Changing a nanobody's side chains against an HP domain

The target is an HP domain-containing protein from Bilateria, possibly a single domain of it: ALTEIFGSKAVLVQDALRRLCKTRYSREEIMSRPLPEGVDPHRLETYLNDEDFLQILAMTREEFYQLPGWKQINWKKSKGLF

The starting binder is a nanobody of 123 residues: QVQLVESGGGVVQPGRSLRLSCAASGFTSSSNEMGWYRQAPGKQRELVASIYVKVGYINYADSVKGRFTISRDNSKNTMYLQMNSLKPEDTAVYYCARRVLDADGEDPFYTYWGQGTQVTVSS

Here is the predicted structure of the unmutated complex.
């Protein structure tokens, strides 16, 4: 595969992939600035565990993603998850 | 039409217990959250306890944790608040509430409220 040639850079790529693959952060990390490295600011709610998601957005993930897209964006903004 | 009716309020001495009930009728859509709120004179209405229906998560205000218990009887469409070890600070009008998701409005929620039941804790 394409992963073999960049020896000493493999550690750095592995660290970057680890950060990109990290799927959960604390509510404090997501609600504070600056955001952790590798976090996509457009998808902040995806990094919350289910309990924090429910407490901050006041609905389950399933309920949230059933809302129209514009309402999802506006609601996230109102809760500091932009 | 949609109706929420609270009962079980009253005047009690500190340390005593009360059990509030909230009977619901007329709902055609499922609620995403059900709960109890209270409002003391001159204060904002505050959450006391809630249940997120789909997942069963229960949330309590810090001031009532360990003393109050929310529960429901699905067969009777009734929600309860057992209030133990009551304190004068618990004096308030208690409201039951149901939230539904509102896809059409600016707010993602619409909340139905009962008319409230007075709870007074005094010597």
């Amino acid at each position: 595969a394409l992963t073999e040639i960049f020896g000493s850079k493999a550690v750095l790529v592995q660290d970057a992939l680890r950060r990109l693959c990290k799927t959960r952060y604390s509510r404090e990390e997501i609600m504070s600035r600056p955001l952790p490295e590798g976090v996509d600011p457009h998808r902040l709610e995806t990094y919350l565990n289910d309990e924090d998601f429910l407490q901050i957005l006041a609905m389950t993930r399933e309920e949230f993603y059933q809302l129209p897209g514009w309402k999802q964006i506006n609601w996230k903004k109102s809760k500091g998850l932009f | 039409q949609v109706q929420l009716v609270e009962s079980g309020g009253g005047v009690v001495q500190p340390g005593r217990s009360l059990r509030l009930s909230c009977a619901a009728s007329g709902f055609t859509s499922s609620s995403n959250e059900m709960g109890w709120y209270r409002q003391a004179p001159g204060k904002q209405r505050e959450l006391v306890a809630s249940i997120y229906v789909k997942v069963g998560y229960i949330n309590y205000a810090d001031s009532v944790k360990g003393r109050f218990t929310i529960s429901r009887d699905n067969s009777k469409n009734t929600m309860y608040l057992q209030m133990n070890s009551l304190k004068p600070e618990d004096t308030a009008v208690y409201y039951c509430a149901r939230r539904v998701l509102d896809a059409d409005g600016e707010d993602p929620f619409y909340t139905y409220w009962g008319q409230g039941t007075q709870v007074t804790v005094s010597s």

Residues are numbered sequentially along each chain, not by an antibody scheme. The site on the target includes the loop residues Ala58, Met59, Thr60 and Leu67, along with the helical residues Leu54, Gln55, Glu63, Gln66, Lys71 and Trp75. The binder's CDR1 loop meets target Ala58, CDR2 lies over Leu54 and Gln55, and CDR3 covers Met59, Leu67, Lys71 and Trp75. All structures and effects described here are computed, not measured. Each mutant is made from, and compared with, the best design so far, called the working design.

The first mutant is A103Y, in CDR3, where the alanine's backbone hydrogen-bonds to target Lys71. The A103Y variant shows better predicted binding and becomes the working design. Tyr103 gives up that bond and rests against target Gln66 and Leu67, while binder Lys54 gains contact with target Glu63. The ring probably covers surface that a methyl group cannot reach.

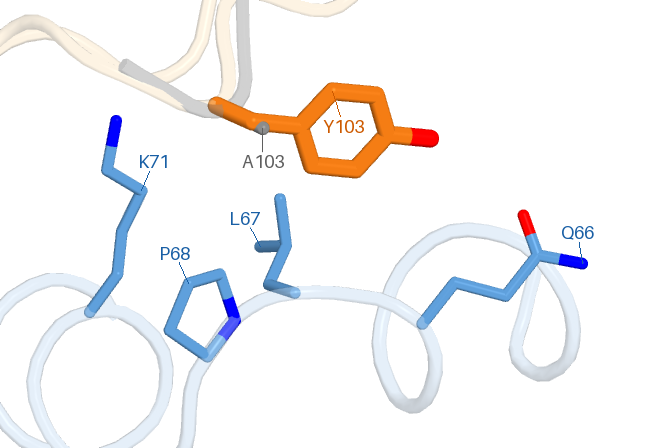
A103Y is shown with the old side chain in gray, the new one in orange, and target Gln66, Leu67, Pro68 and Lys71 in blue. Only one of the repeated predictions is pictured each time, with dashes for its possible hydrogen bonds; the discussion ignores those that don't recur across predictions.

D102E lengthens the neighboring aspartate, whose backbone also bonds to target Lys71. This variant's modelled grip is about as tight as before, and the change is not kept. Glu102 makes the same bond, which plausibly depends little on side-chain length.

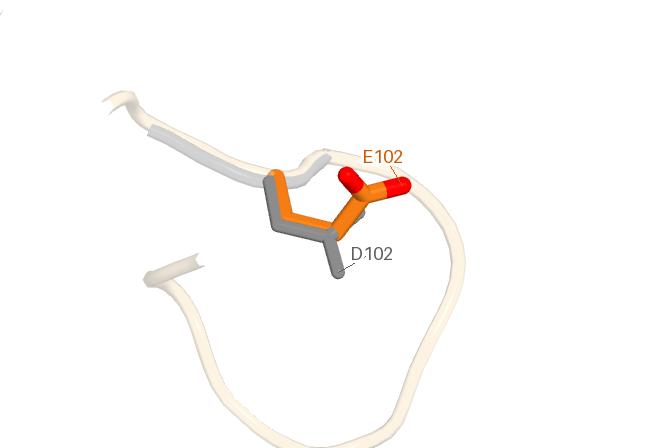
D102E is shown with no target residue near enough to draw.

E33Y+P108M changes a CDR1 glutamate with no lasting target contact and a CDR3 proline that touches target Met59 and Trp75. In terms of predicted binding, the pair is an improvement, and both changes are carried forward. Tyr33 makes no consistent contact either, but Met108 reaches target Met59, Leu67, Lys71 and Trp75. Binder Tyr52 gains a hydrogen bond to the backbone of target Ala58, and binder Lys54 leaves target Glu63. Flexible, nonpolar methionine may fill this patch better, although this mutant cannot separate the two changes.

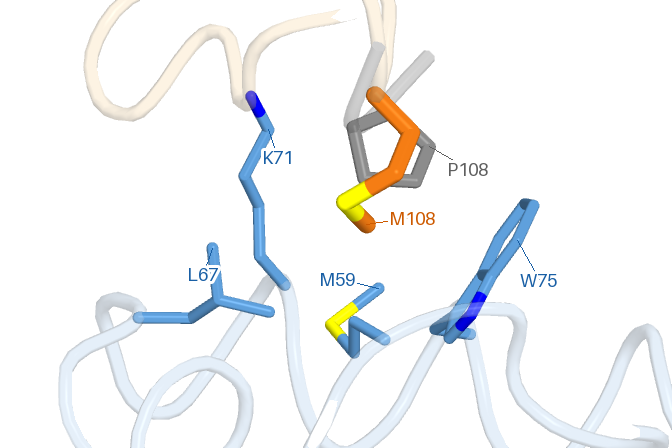
P108M is shown with target Met59, Leu67, Lys71 and Trp75.

Y52R+D102T replaces the CDR2 tyrosine lying against target Leu54 and Ala58, along with the aspartate whose backbone bonds to target Lys71. What follows for computed binding is severe impairment. The binder can no longer be placed reliably on the target. A charge may be unwelcome on that nonpolar surface, but either change could be responsible.

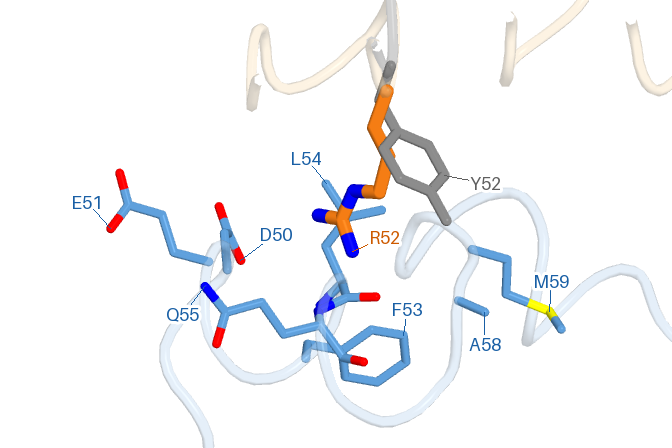
Y52R is overlaid on the earlier design's pose, near target residues including Leu54, Gln55, Ala58 and Met59.

E106D shortens a CDR3 glutamate that only grazes target Lys71. Put simply, the binder is expected to stick much as before, so Glu106 stays. Asp106 has no persistent contact, suggesting that the glancing touch contributes little.

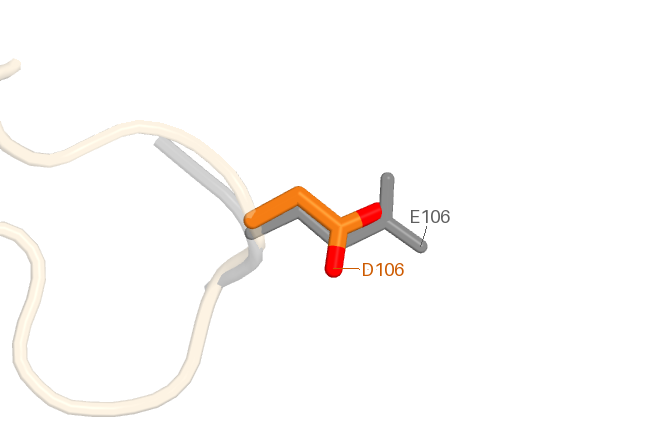
E106D is shown with no target residue within drawing distance.

Y103A+M108P restores two starting residues. Binder Tyr103 by now hydrogen-bonds to target Gln66 and leans on it and Leu67, while binder Met108 spans target Met59, Leu67, Lys71 and Trp75. The variant shows much poorer predicted binding, and its position on the target is uncertain. Only E33Y remains of the earlier changes, so that change alone apparently cannot sustain the gains.

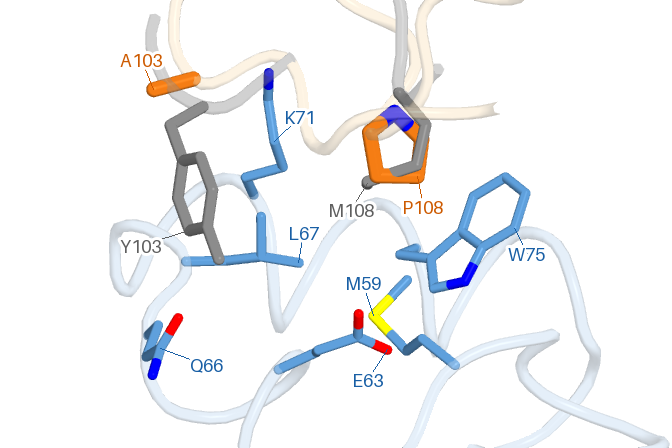
Y103A+M108P is shown with target Met59, Glu63, Gln66, Leu67, Lys71 and Trp75.

Y103P+G105A changes the same tyrosine, beside target Gln66 and Leu67, and a CDR3 glycine whose backbone bonds to target Lys71. The modelled grip is far looser than before. Pro103 touches target Leu67 and makes a backbone bond to Lys71, but Ala105 has no stable contact, and binder Tyr52, Tyr57 and Asp102 lose their hydrogen bonds to the target. Both changes restrict backbone angles, so either may distort the loop.

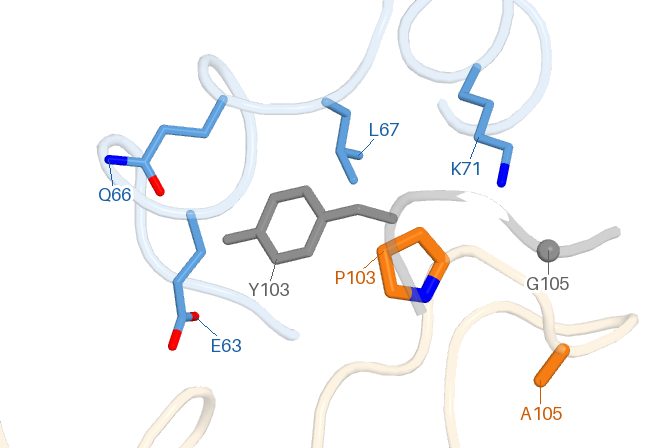
Y103P+G105A is shown with target Glu63, Gln66, Leu67 and Lys71.

Y52G removes the ring that covers target Leu54 and Ala58, at a position that also bonds to the Ala58 backbone. For predicted binding, this is a step backward. Gly52 makes no regular contact, and binder Arg99 loses its own bond to target Ala58. Binder Tyr33 and Val55 now touch target Ala58 and Leu54, respectively, but seem unable to stand in for the ring.

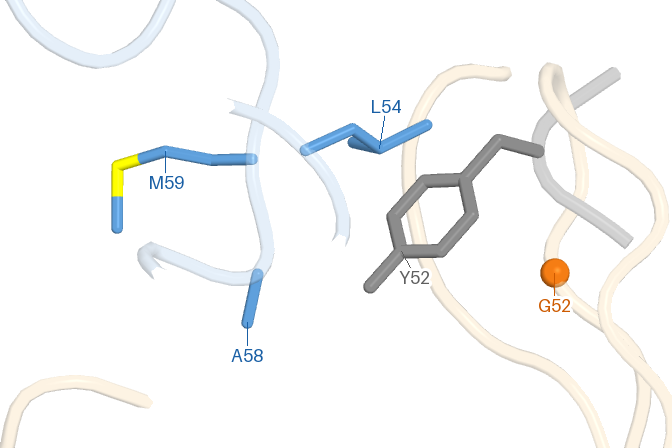
Y52G is shown with target Leu54, Ala58 and Met59.

The binder is next changed by L101F, at a CDR3 leucine touching target Met59 and Glu63. What follows for computed binding is enhancement, and this mutant becomes the working design. Phe101 keeps both contacts and adds target Leu67. Binder Asn32 takes over from Tyr52 in bonding to the backbone of target Ala58, and binder Tyr103 no longer lies against target Gln66. The broader side chain likely helps by bridging the target's nonpolar Met59 and Leu67.

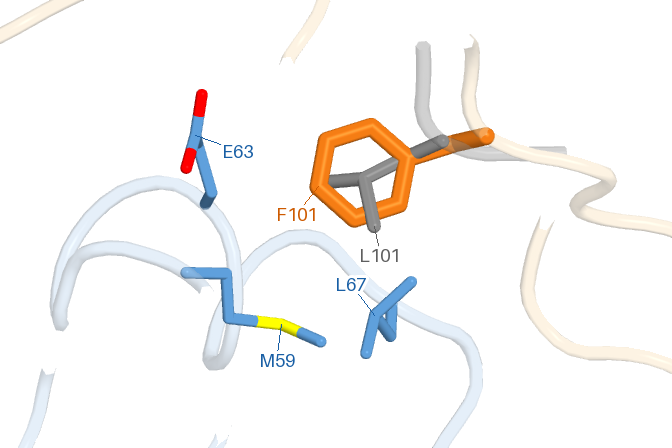
L101F is shown with target Met59, Glu63 and Leu67.

M108I puts a branched side chain where methionine meets target Met59, Leu67, Lys71 and Trp75. Put simply, the binder is predicted to stick far less tightly. Ile108 reaches only Lys71 and Trp75, although binder Tyr103 gains a backbone bond to target Lys71. Being nonpolar is apparently not enough without methionine's reach.

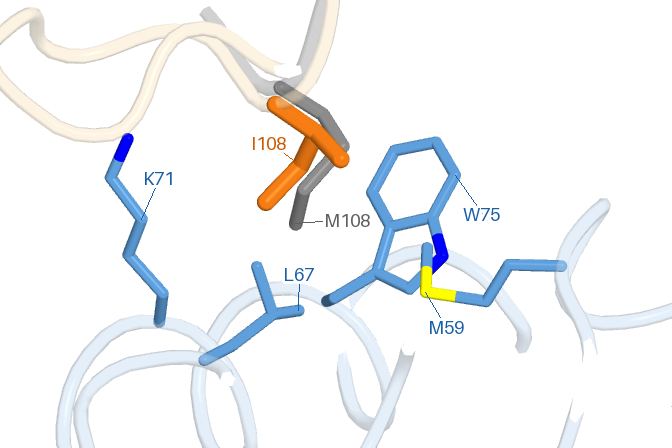
M108I is shown with target Met59, Leu67, Lys71 and Trp75.

R99N changes the CDR3 arginine that hydrogen-bonds to the backbone of target Ala58. The variant shows much poorer predicted binding. No dependable arrangement of the complex emerges, so it is only a guess that asparagine is too short to make the bond.

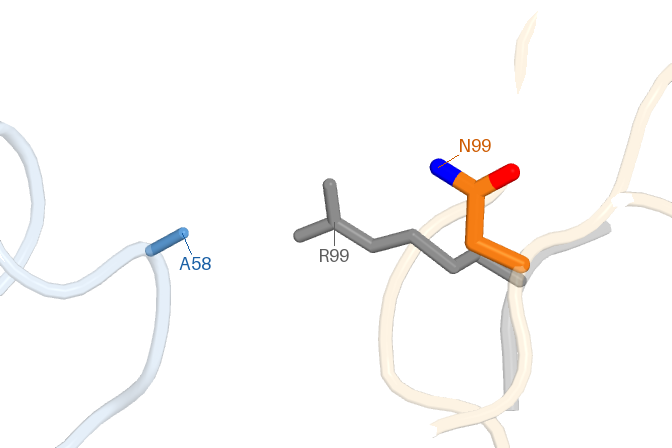
R99N is overlaid on the earlier design's pose, beside target Ala58.

M108Y brings an aromatic ring to methionine's place among target Met59, Leu67, Lys71 and Trp75. The modelled grip is far looser, and the new contacts cannot be assigned with confidence. A rigid, bulky ring may not fit where a flexible chain does.

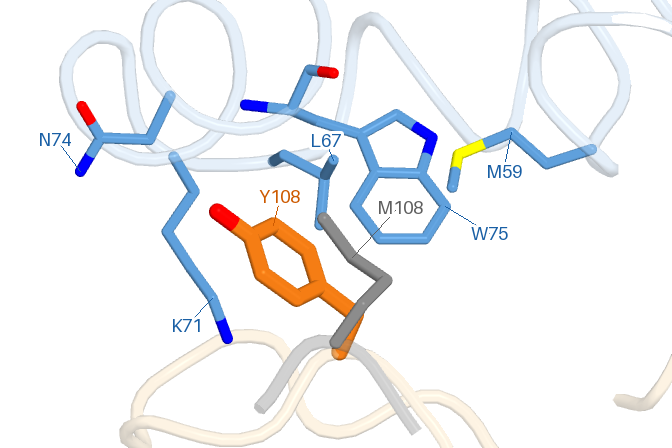
M108Y is shown with target Met59, Leu67, Lys71, Asn74 and Trp75.

F101Y adds a hydroxyl to the ring touching target Met59, Glu63 and Leu67. In predicted binding, this is a large step backward. The binder finds no well-defined position, perhaps because the hydroxyl crowds the site or would be buried without a partner.

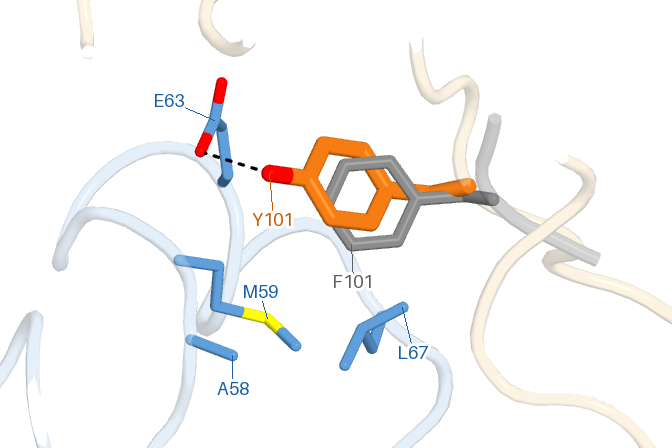
F101Y is shown with target Ala58, Met59, Glu63 and Leu67.

V55W enlarges a CDR2 valine that rests on target Thr60. What follows for computed binding is heavy impairment. Trp55 touches target Asp50 and Leu54 as well as Thr60, but hydrogen bonds from binder Asn32 to target Ala58 and from binder Tyr57 to target Gln55 disappear. The large ring may gain its contacts by pushing its neighbors out of position.

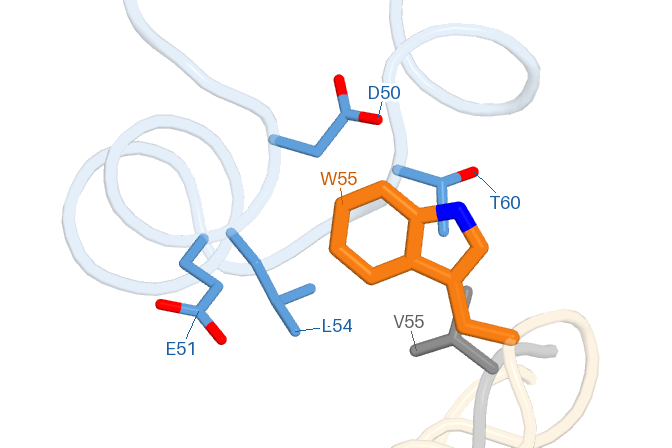
V55W is shown with target Asp50, Glu51, Leu54 and Thr60.

Y52M swaps the ring on target Leu54 and Ala58 for a flexible nonpolar chain. Put simply, the binder is expected to stick much less tightly. Its placement is unresolved, but the result suggests that this surface prefers tyrosine's flat shape.

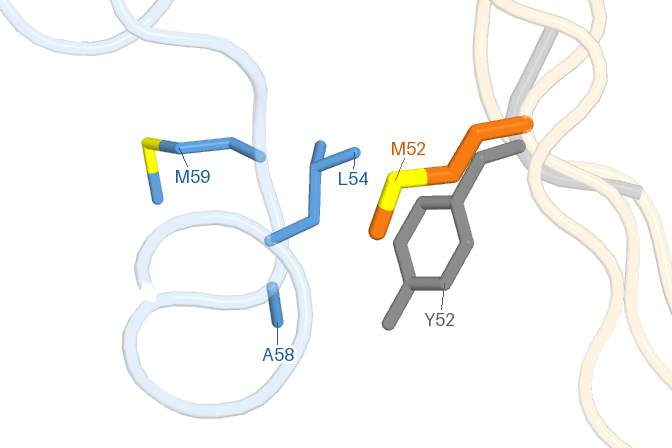
Y52M is shown with target Leu54, Ala58 and Met59.

M108P, on its own, returns proline to the position contacting target Met59, Leu67, Lys71 and Trp75. The variant shows far poorer predicted binding. Pro108 retains these contacts except for Lys71, whose long side chain may be an important resting surface for methionine. This single reversal supports a real contribution from P108M to the earlier paired gain.

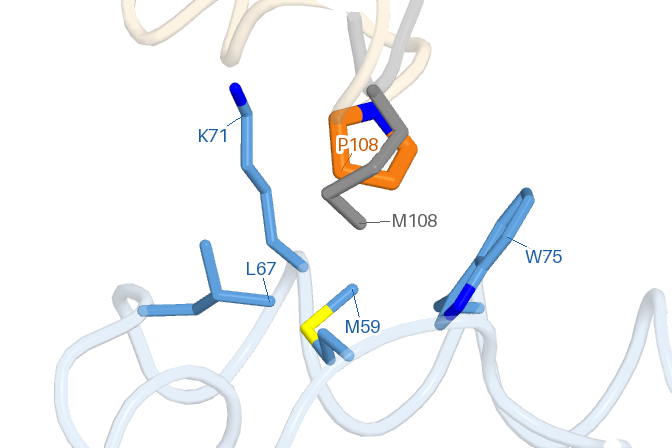
M108P is shown with target Met59, Leu67, Lys71 and Trp75.

M108Q offers the same target patch a polar side chain of about methionine's length. The modelled grip is much looser than before, with no trustworthy geometry for the complex. Length alone seems insufficient, probably because burying an amide among nonpolar groups is costly.

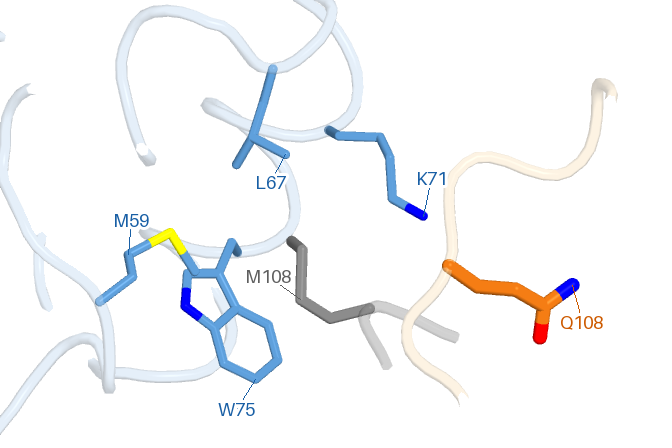
M108Q is overlaid on the earlier design's pose, with target Met59, Leu67, Lys71 and Trp75.

Y52N places a small amide where tyrosine covers target Leu54 and Ala58. In terms of predicted binding, it is a long step backward. Asn52 only brushes target Leu54, Thr60 and Glu63, and binder Asn32 loses its bond to target Ala58. Asparagine is likely too small and polar to cover this surface.

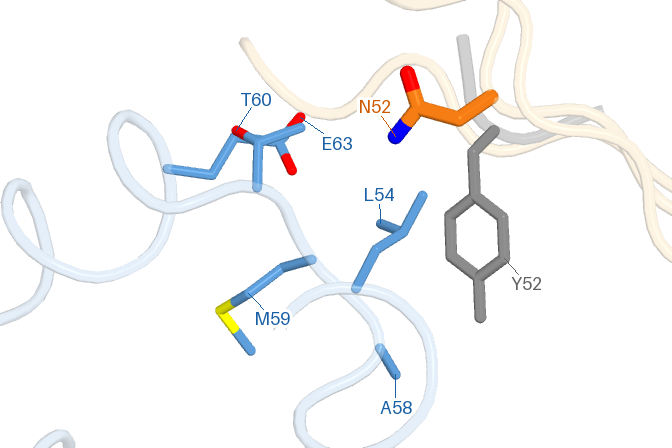
Y52N is shown with target Leu54, Ala58, Met59, Thr60 and Glu63.

The best design overall carries E33Y+L101F+A103Y+P108M. It is predicted to bind far better than the starting nanobody, with moderate confidence in the modelled interface. Its sequence is: QVQLVESGGGVVQPGRSLRLSCAASGFTSSSNYMGWYRQAPGKQRELVASIYVKVGYINYADSVKGRFTISRDNSKNTMYLQMNSLKPEDTAVYYCARRVFDYDGEDMFYTYWGQGTQVTVSS

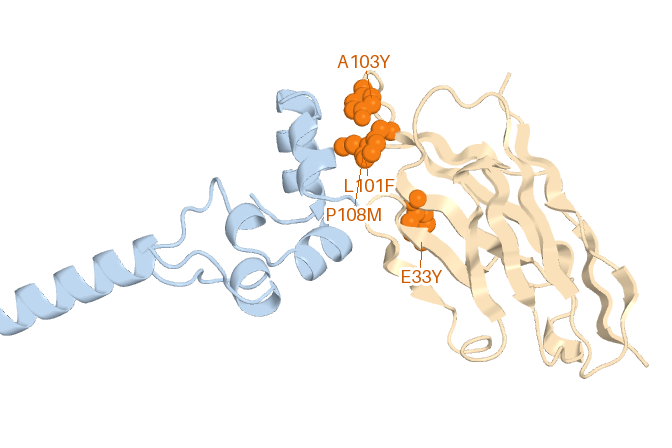
The final complex is shown with the target in pale blue, the binder in pale orange, and the side chains that differ from the start as orange spheres.

The predictions favor a binder whose CDR3 fits closely over target Met59, Leu67, Lys71 and Trp75. That means phenylalanine at binder position 101, tyrosine at 103, and the long, unbranched, nonpolar methionine at 108, with the unchanged Phe109 alongside. In CDR2 they favor tyrosine at 52, over target Leu54 and Ala58, and compact valine at 55. Hydrogen bonds surround this core: binder Asn32 and Arg99 hold the backbone of target Ala58, binder Tyr57 meets target Gln55, and the backbones of binder Asp102, Gly105 and Asp107 engage target Lys71.

Exchanging one acidic residue for the other at binder position 102 or 106 makes little predicted difference, and the value of Tyr33 is unsettled. The predictions argue against removing the ring at 52, placing tryptophan at 55, shortening Arg99 to asparagine, adding a hydroxyl at 101, or stiffening the loop at 103 and 105 together. At 108, they favor methionine over the branched, aromatic, cyclic and polar alternatives tried.